Side-chain replacements in an antibody against a DUF2283 protein

The antibody Fv covers a surface of β-strands and adjoining loops on a DUF2283 domain-containing protein from Desulfurococcaceae, where hydrophobic side chains lie among acidic and other polar ones. All structures and binding effects here are computed, and only experiments could confirm them.

Target: MEKKYFIENLGNVWIEYDRQNDILYLHFTTEIGDADEEVLSEDGDVVFRLKEGRLISVMVLNFSEKIGGTII

Starting antibody: VH: EVQLVQSGAEVKKPGSSVKVSCKASGGNFLFSFISWVRQAPGQGLEWMGGIIPVIDKANYAQKFQGRVTITADESTSTAYMELSSLRSEDTAVYYCARSALAGLGGAESWGQGTLVTVSS VL: NFMLTQPHSVSESPGKTVTISCTRSSGSFGRYGAYWYQQRPGSAPTTVIYRNNERASGVPDRFSGSIDSSSNSASLTISGLKTEDEADYYCQSSDTPYTNWVFGGGTKLTVL

Predicted structure:
């Protein structure tokens, strides 16, 4: 079943990489906010973070393994 | 509302180890940062380290690197902190604290604390 | 690495306003901001302010937080002081969300 998430303001997209923990964040808000729901993708690779039904960020776990696994 | 309940007080001899548990209820343990903070008698708060259960990764303050091990058990929603080679200076109340994962840099909930007394 | 410096103690009369400062030695507070914790004697800390200026659930409106970029400091302001506000107050910040929480030394608030 396809799931769609609402993003209130696409003008605030920015990317953050946490090198220590190898998590790539794609943020859809400029304020760091607490999510009220987290949804793990079926394969366990991606976390969708929601607040009041809106997608506020996406986390890509073990990011370095995904962008060039043979190089790393 | 997240509640954190810690294991009971311990009395330990120098050179031994202690393992303190922190059981979370409410909220989503997998998508948490569980932090450990200690407070020696009459002193301030000192960060020891923390764990991100969803990636099973612990990070430690430099002062405690090599002596502290932080782990998580998702099946019981419990984090553990083990401190080895105990000294009298390790006598303190040990707190666990939780923040939601993603971009928060501080505690939202605190455990009740666990007194660890190191004496001969 | 950085340090957070707080006054050791502050005091003020009931009904008045007090501000507790927290000065960061290097770098800005950034997007992760400053947190404030209250600790009454014999009790665990409780969170009063999230991320600069967001009050935790159940915290009265008379508690507020702010950041001053020019002095590189965070402040906890308590108006309408009550005797139950006597406690130790700690500020905390980090440059990365999960790898190095730094606490200030704490401030003892006395309500005279």
């Amino acid at each position: 079943m396809e799931k769609k998430y609402f993003i209130e303001n696409l003008g605030n997209v920015w990317i953050e990489y946490d090198r220590q923990n190898d998590i790539l964040y794609l943020h859809f808000t400029t304020e760091i906010g607490d999510a009220d729901e987290e949804v793990l993708s079926e394969d366990g690779d991606v976390v969708f973070r929601l607040k009041e039904g809106r997608l506020i960020s996406v986390m890509v776990l073990n990011f370095s393994e995904k962008i060039g696994g043979t190089i790393i | 509302e997240v509640q954190l309940v810690q294991s009971g007080a311990e009395v330990k001899k120098p050179g031994s180890s202690v393992k303190v548990s922190c059981k979370a209820s409410g909220g989503n343990f997998l998508f948490s940062f569980i932090s450990w903070v200690r407070q020696a008698p009459g002193q301030g708060l000192e960060w020891m380290g923390g764990i991100i259960p969803v990636i099973d990764k612990a990070n430690y303050a430099q002062k405690f690197q090599g002596r502290v091990t932080i782990t998580a058990d998702e099946s019981t929603s419990t984090a553990y902190m083990e401190l080895s080679s105990l000294r009298s200076e390790d006598t303190a109340v040990y707190y666990c604290a939780r923040s939601a994962l993603a971009g928060l840099g501080g505690a939202e909930s605190w455990g009740q604390g666990t007194l660890v007394t190191v004496s001969s | 690495n950085f340090m957070l410096t707080q006054p050791h103690s502050v005091s003020e009369s009931p009904g008045k306003t007090v501000t507790i400062s927290c000065t960061r030695s290097s770098g800005s507070f950034g997007r992760y901001g400053a947190y404030w914790y209250q600790q009454r004697p014999g009790s665990a800390p409780t969170t009063v302010i999230y991320r600069n200026n967001e009050r935790a659930s159940g915290v009265p409106d008379r508690f507020s937080g702010s950041i001053d970029s020019s002095s590189n400091s965070a402040s906890l302001t308590i108006s309408g002081l009550k005797t139950e506000d006597e406690a130790d107050y700690y500020c905390q910040s980090s440059d990365t969300p999960y790898t190095n929480w730094v606490f200030g030394g704490g401030t003892k608030l006395t309500v005279l």

Antibody residues are marked HC (heavy chain) or LC (light chain), and unmarked residues belong to the target. Numbering is sequential along each chain. Each step is compared with the parent sequence, the best design so far.

Step 1. Q: HC Phe31 in CDR-H1 rests against Glu38 and Val47, and LC Thr99 in CDR-L3 against Gln20. Do proline in place of HC Phe31 and tyrosine in place of LC Thr99 damage binding? A: They do; predicted binding suffers. No reliable pose emerges. Proline may constrain its loop, or tyrosine may crowd Gln20.

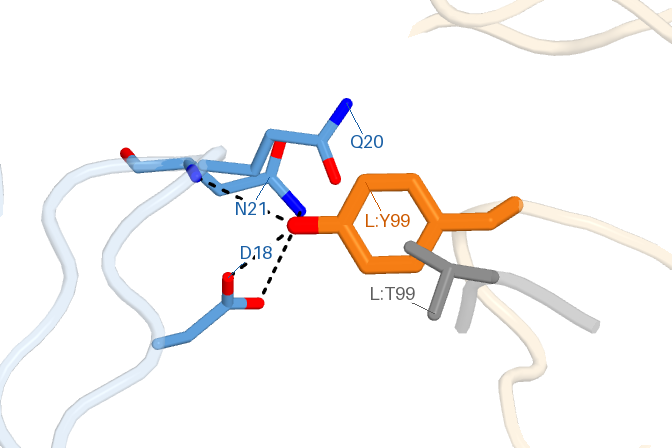
Tyrosine (orange) in place of LC Thr99 (gray), with target Asp18, Gln20 and Asn21 in blue. Only one of the repeated predictions is pictured each time, with dashes for its possible hydrogen bonds; some don't hold up in repeat predictions, and the text doesn't count them.

Step 2. Q: In CDR-L1, LC Arg31 lies against Trp14 and forms a salt bridge with Glu16, to which LC Tyr32 hydrogen-bonds. True or false: glycine in place of LC Arg31 and leucine in place of LC Tyr32 weaken binding. A: True, it is predicted to weaken. The pose is uncertain, but removing both partners of Glu16 at once may be the cost.

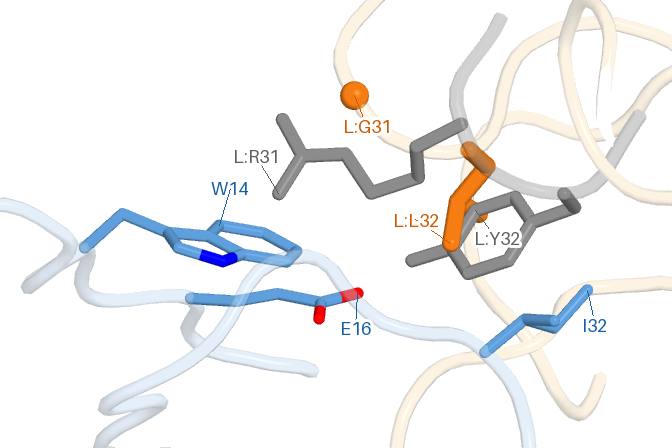
Glycine and leucine in place of LC Arg31 and LC Tyr32, near Trp14, Glu16 and Ile32.

Step 3. Q: HC Ala100 in CDR-H3 grazes Asp34, while LC Tyr32 bonds to Glu16. What affinity change is expected with arginine in place of HC Ala100 and valine in place of LC Tyr32? A: An increase, and both carry forward. The pose shifts: HC Arg100 hydrogen-bonds to the Ala35 backbone, and the HC Ala102 backbone bonds to Glu38 and Arg49. HC Leu101 loses its bond to Arg49, LC Val32 makes no lasting contact, and HC Glu108 no longer sits near the like-charged Asp34. Arginine plausibly suits this acidic stretch, though its effect is not isolated.

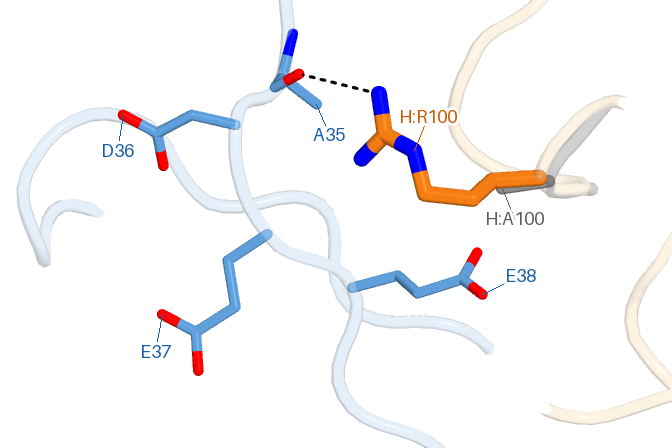
Arginine in place of HC Ala100 near Ala35, Asp36 and Glu38, with the earlier binder overlaid on the new pose.

Step 4. Q: HC Asn59 in CDR-H2 hydrogen-bonds to Gln20 and Asn21, and LC Tyr98 in CDR-L3 leans on Ile23. With leucine in place of each, does predicted binding go up, down or stay flat? A: Sharply down. The complex cannot be placed confidently. Leucine cannot make asparagine's side-chain bonds and lacks tyrosine's ring, and either loss could matter.

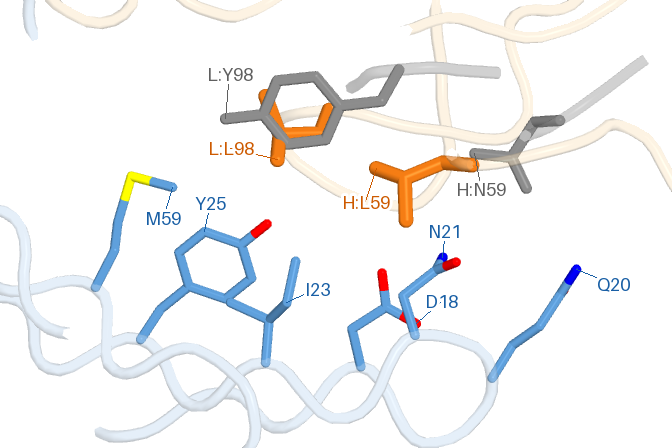
Leucine in place of both HC Asn59 and LC Tyr98, near Gln20, Asn21 and Ile23.

Step 5. Q: LC Arg31 pairs with Glu16 and touches Ile32, while LC Thr99 brushes Gln20 and Asn21. Do glutamate in place of LC Arg31 and alanine in place of LC Thr99 damage binding? A: They do; modelled binding suffers greatly. Without a dependable pose, repulsion between the new glutamate and Glu16 is only a reasonable guess.

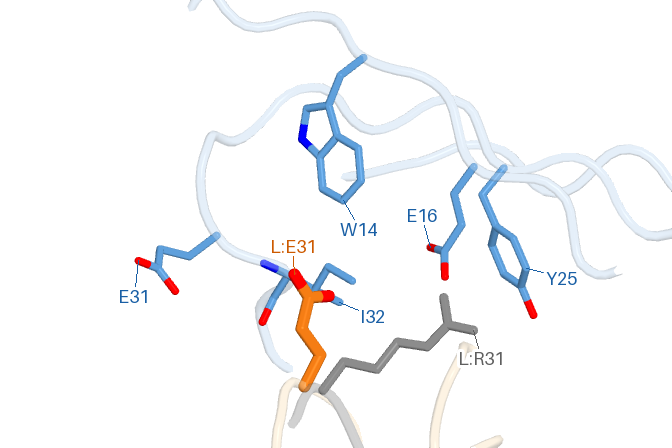
Glutamate in place of LC Arg31, overlaid on the earlier pose near Trp14, Glu16 and Ile32.

Step 6. Q: HC Val54 in CDR-H2 just reaches Gly44 and Leu61, and LC Tyr98 contacts Ile23. True or false: tryptophan in place of HC Val54 and threonine in place of LC Tyr98 weaken binding. A: True, it is predicted to be much weaker. No clear pose results. Tryptophan may be too bulky, or threonine too small to cover Ile23.

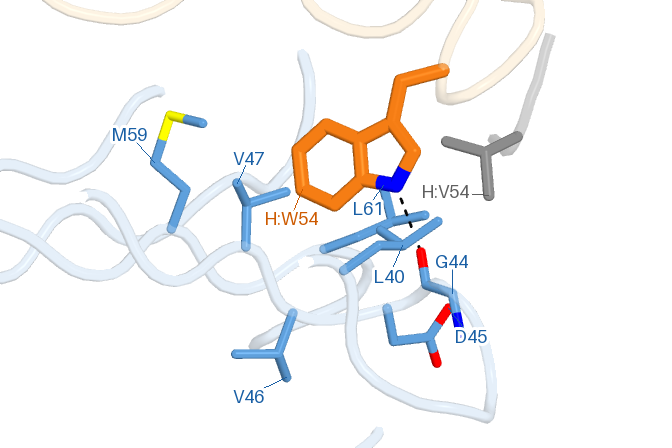
Tryptophan in place of HC Val54, near Leu40, Gly44 and Leu61.

Step 7. Q: HC Phe31 now sits against Leu40, Gly44, Val47 and Leu61, while LC Val32 has no steady partner. What affinity change is expected with leucine in place of HC Phe31 and tyrosine in place of LC Val32? A: An increase, and both enter the parent sequence. HC Leu31 meets Glu38 and Leu40, and the restored tyrosine skims Glu16 and Ile32. HC Val54 reaches Leu40 and LC Tyr98 bonds to Tyr25, although LC Arg51 loses its salt bridge with Asp34. A better fit around Leu40 may contribute.

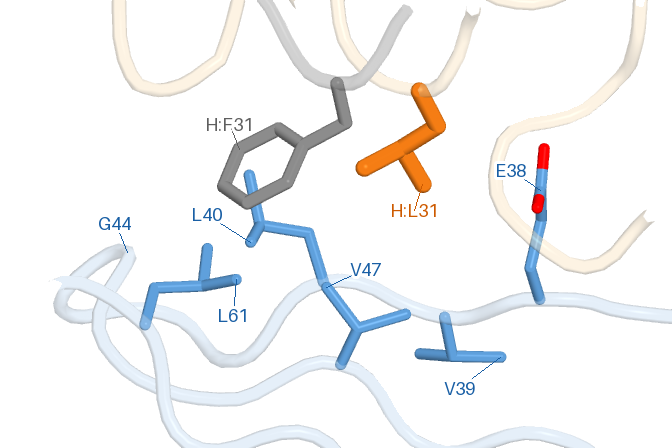
Leucine in place of HC Phe31, near Glu38, Leu40 and Val47.

Step 8. Q: HC Leu31 covers Glu38 and Leu40, and HC Leu104 in CDR-H3 covers Gly33 and Asp34. Up, down or flat: how do serine in place of HC Leu31 and asparagine in place of HC Leu104 affect predicted binding? A: Down. Serine hydrogen-bonds to Glu38, asparagine hardly reaches Arg49, and LC Arg51 regains its salt bridge. The added polar contacts apparently do not repay the lost hydrophobic packing.

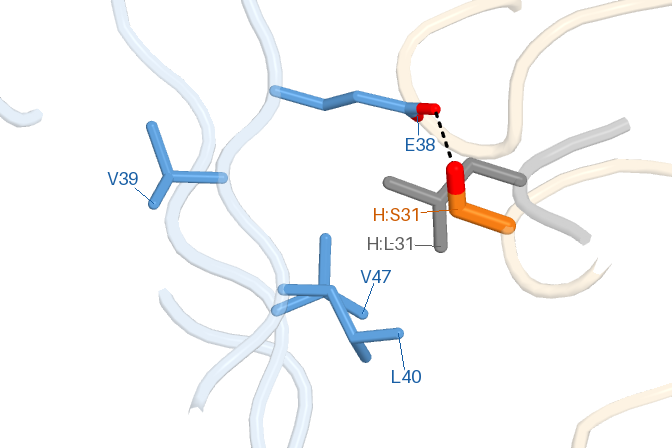
Serine in place of HC Leu31, near Glu38 and Leu40.

Step 9. Q: HC Arg100 bonds to the Ala35 backbone and lies along Glu38, while LC Arg31 engages Glu16 and Ile32. Do lysine in place of HC Arg100 and tyrosine in place of LC Arg31 damage binding? A: They do; computed binding declines. Tyrosine keeps Ile32 and trades the Glu16 salt bridge for a hydrogen bond. Lysine keeps Glu38 but loses Ala35, suggesting that charge alone may not substitute for arginine's branched hydrogen-bonding tip.

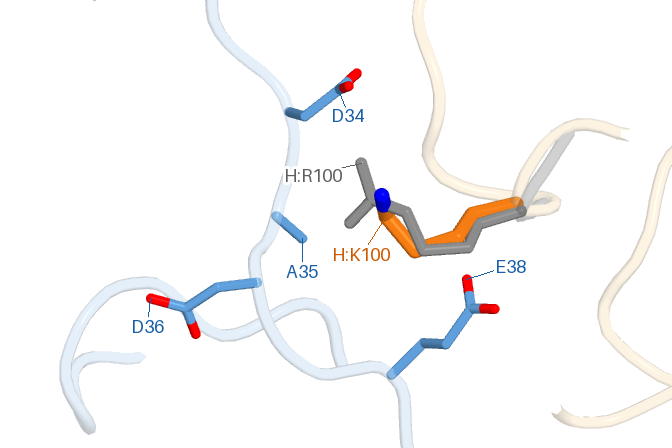
Lysine in place of HC Arg100, near Ala35 and Glu38.

Step 10. Q: HC Leu31 contacts Glu38 and Leu40, and HC Ile52 in CDR-H2 rests on Asn21. True or false: asparagine in place of HC Leu31 and histidine in place of HC Ile52 weaken binding. A: True, and the predicted loss is large. No trustworthy pose explains it, though, as in step 8, two hydrophobic side chains become polar.

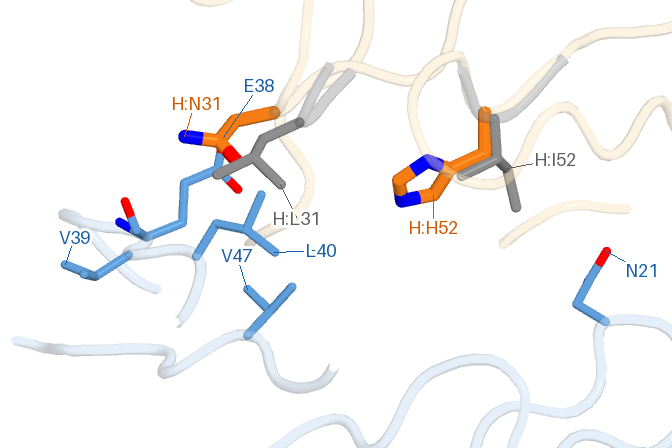
Asparagine and histidine in place of HC Leu31 and HC Ile52, overlaid on the earlier pose near Asn21, Glu38 and Leu40.

Step 11. Q: LC Asn53 in CDR-L2 makes no stable contact, while LC Tyr98 touches Asn21 and bonds to Tyr25. What affinity change is expected with aspartate in place of LC Asn53 and phenylalanine in place of LC Tyr98? A: None to speak of, so the parent sequence stays. Aspartate also finds no partner, and phenylalanine lightly touches Asp18, Asn21, Ile23 and Tyr25. The tyrosine hydroxyl seems dispensable.

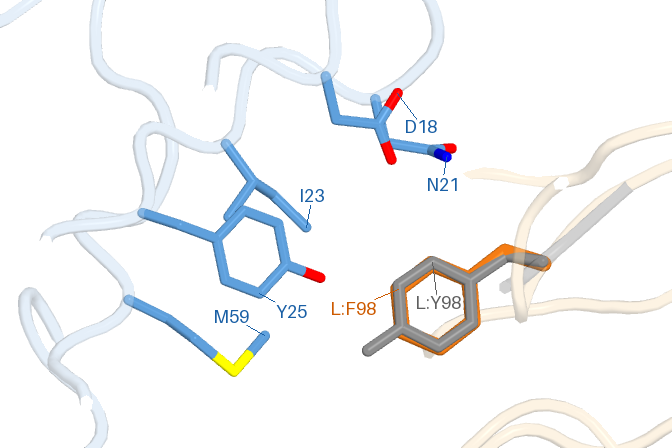
Phenylalanine in place of LC Tyr98, near Asn21, Ile23 and Tyr25.

Step 12. Q: HC Arg100 holds Ala35 and Glu38, and LC Arg31 holds Glu16 and Ile32. Up, down or flat: how do asparagine in place of HC Arg100 and aspartate in place of LC Arg31 affect predicted binding? A: Far down. Packing on Glu38 and Ile32 survives, but the backbone bond and salt bridge vanish. Although LC Tyr32 gains a bond to Glu16, shedding two positive charges and adding a negative one probably suits this acidic surface poorly.

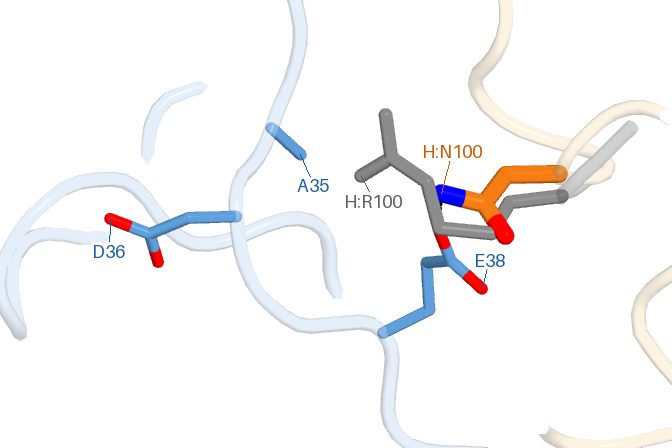
Asparagine in place of HC Arg100, near Ala35, Asp36 and Glu38.

Step 13. Q: HC Leu104 lies on Gly33 and Asp34, and LC Tyr98 meets Asn21 and Tyr25. Does phenylalanine in place of each damage binding? A: It doesn't; predicted binding is stable, and the parent sequence stays. HC Phe104 contacts Ile32 and Arg49 and bonds through its backbone to Asp34, LC Phe98 makes only glancing contacts, and LC Tyr32 bonds to Glu16. HC position 104 seems to tolerate a ring.

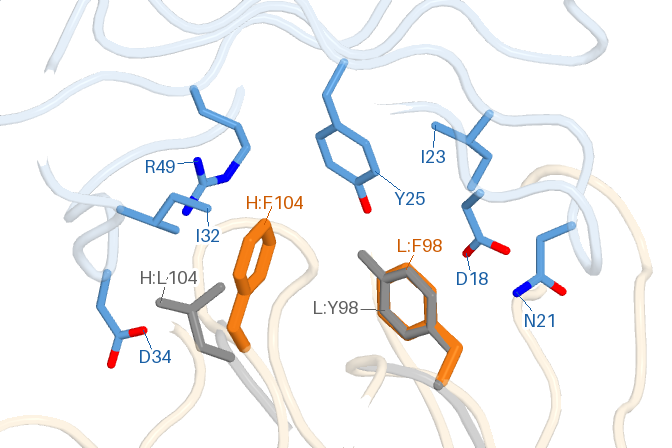
Phenylalanine in place of both HC Leu104 and LC Tyr98, near Ile23, Tyr25, Ile32 and Arg49.

Step 14. Q: LC Arg31 pairs with Glu16 and touches Ile32, while LC Tyr98 touches Asn21 and bonds to Tyr25. True or false: asparagine in place of LC Arg31 and phenylalanine in place of LC Tyr98 weaken binding. A: False, it is predicted to strengthen, and both are kept. Asparagine retains only Ile32, phenylalanine settles on Ile23, and HC Leu104 leaves Asp34 for Tyr25, Arg49 and Met59. This packing may outweigh the lost salt bridge. Phenylalanine brings no gain in its other pairings, which hints at asparagine or the combination.

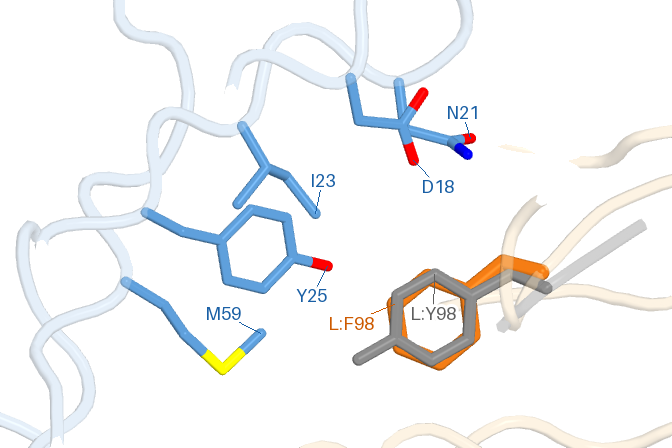
Phenylalanine in place of LC Tyr98, near Ile23, Tyr25 and Met59.

Step 15. Q: In CDR-H3, HC Leu101 rests on Met59, and HC Leu104 on Tyr25, Arg49 and Met59. What affinity change is expected with lysine in place of HC Leu101 and methionine in place of HC Leu104? A: A large decrease. Lysine turns to Glu38 and methionine to Asp34. A new salt bridge from HC Arg100 to Asp34 apparently cannot offset both positions leaving Met59.

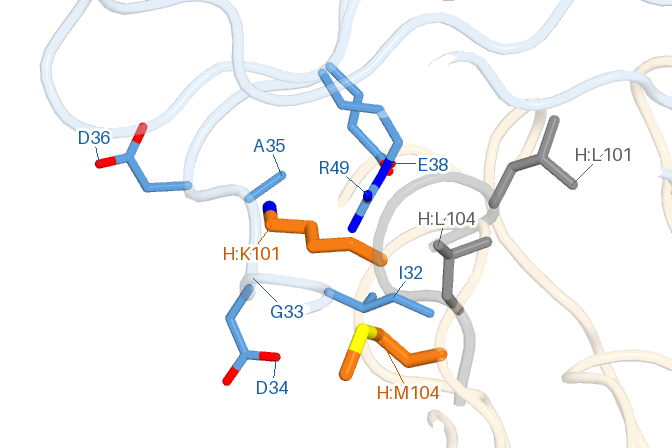
Lysine and methionine in place of HC Leu101 and HC Leu104, near Asp34, Glu38 and Arg49.

The best design comes from step 14: VH: EVQLVQSGAEVKKPGSSVKVSCKASGGNFLLSFISWVRQAPGQGLEWMGGIIPVIDKANYAQKFQGRVTITADESTSTAYMELSSLRSEDTAVYYCARSRLAGLGGAESWGQGTLVTVSS VL: NFMLTQPHSVSESPGKTVTISCTRSSGSFGNYGAYWYQQRPGSAPTTVIYRNNERASGVPDRFSGSIDSSSNSASLTISGLKTEDEADYYCQSSDTPFTNWVFGGGTKLTVL

It differs from the start by HC Leu31, HC Arg100, LC Asn31 and LC Phe98. Its predicted binding is far better, and its interface is modelled confidently.

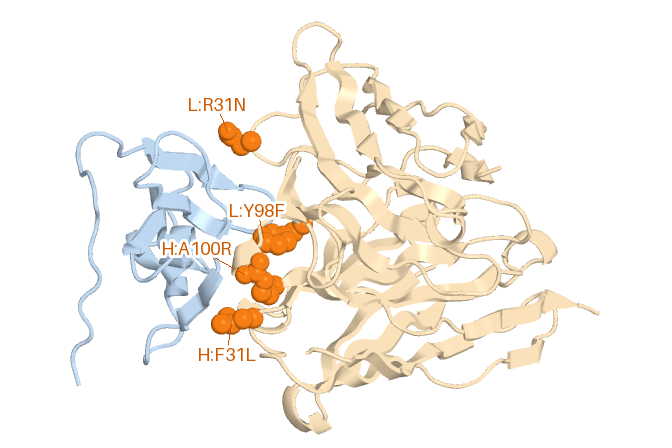
The final complex, with the target pale blue, the antibody pale orange and side chains that differ from the start as orange spheres.

The predictions favor hydrophobic side chains over the target's strands: HC Leu31 and HC Val54 on Leu40, HC Leu101 and HC Leu104 on Met59, and an aromatic ring at LC position 98 beside Ile23. Around these, they favor hydrogen bonds from HC Arg100 to the Ala35 backbone, HC Asn59 to Gln20 and Asn21, and LC Tyr32 to Glu16, with neutral asparagine sufficient at LC position 31. They disfavor acids at that position, polar residues in place of the HC leucines, and giving up HC Arg100 or the ring at LC position 98. Because the replacements come in pairs, each single-position preference remains an inference.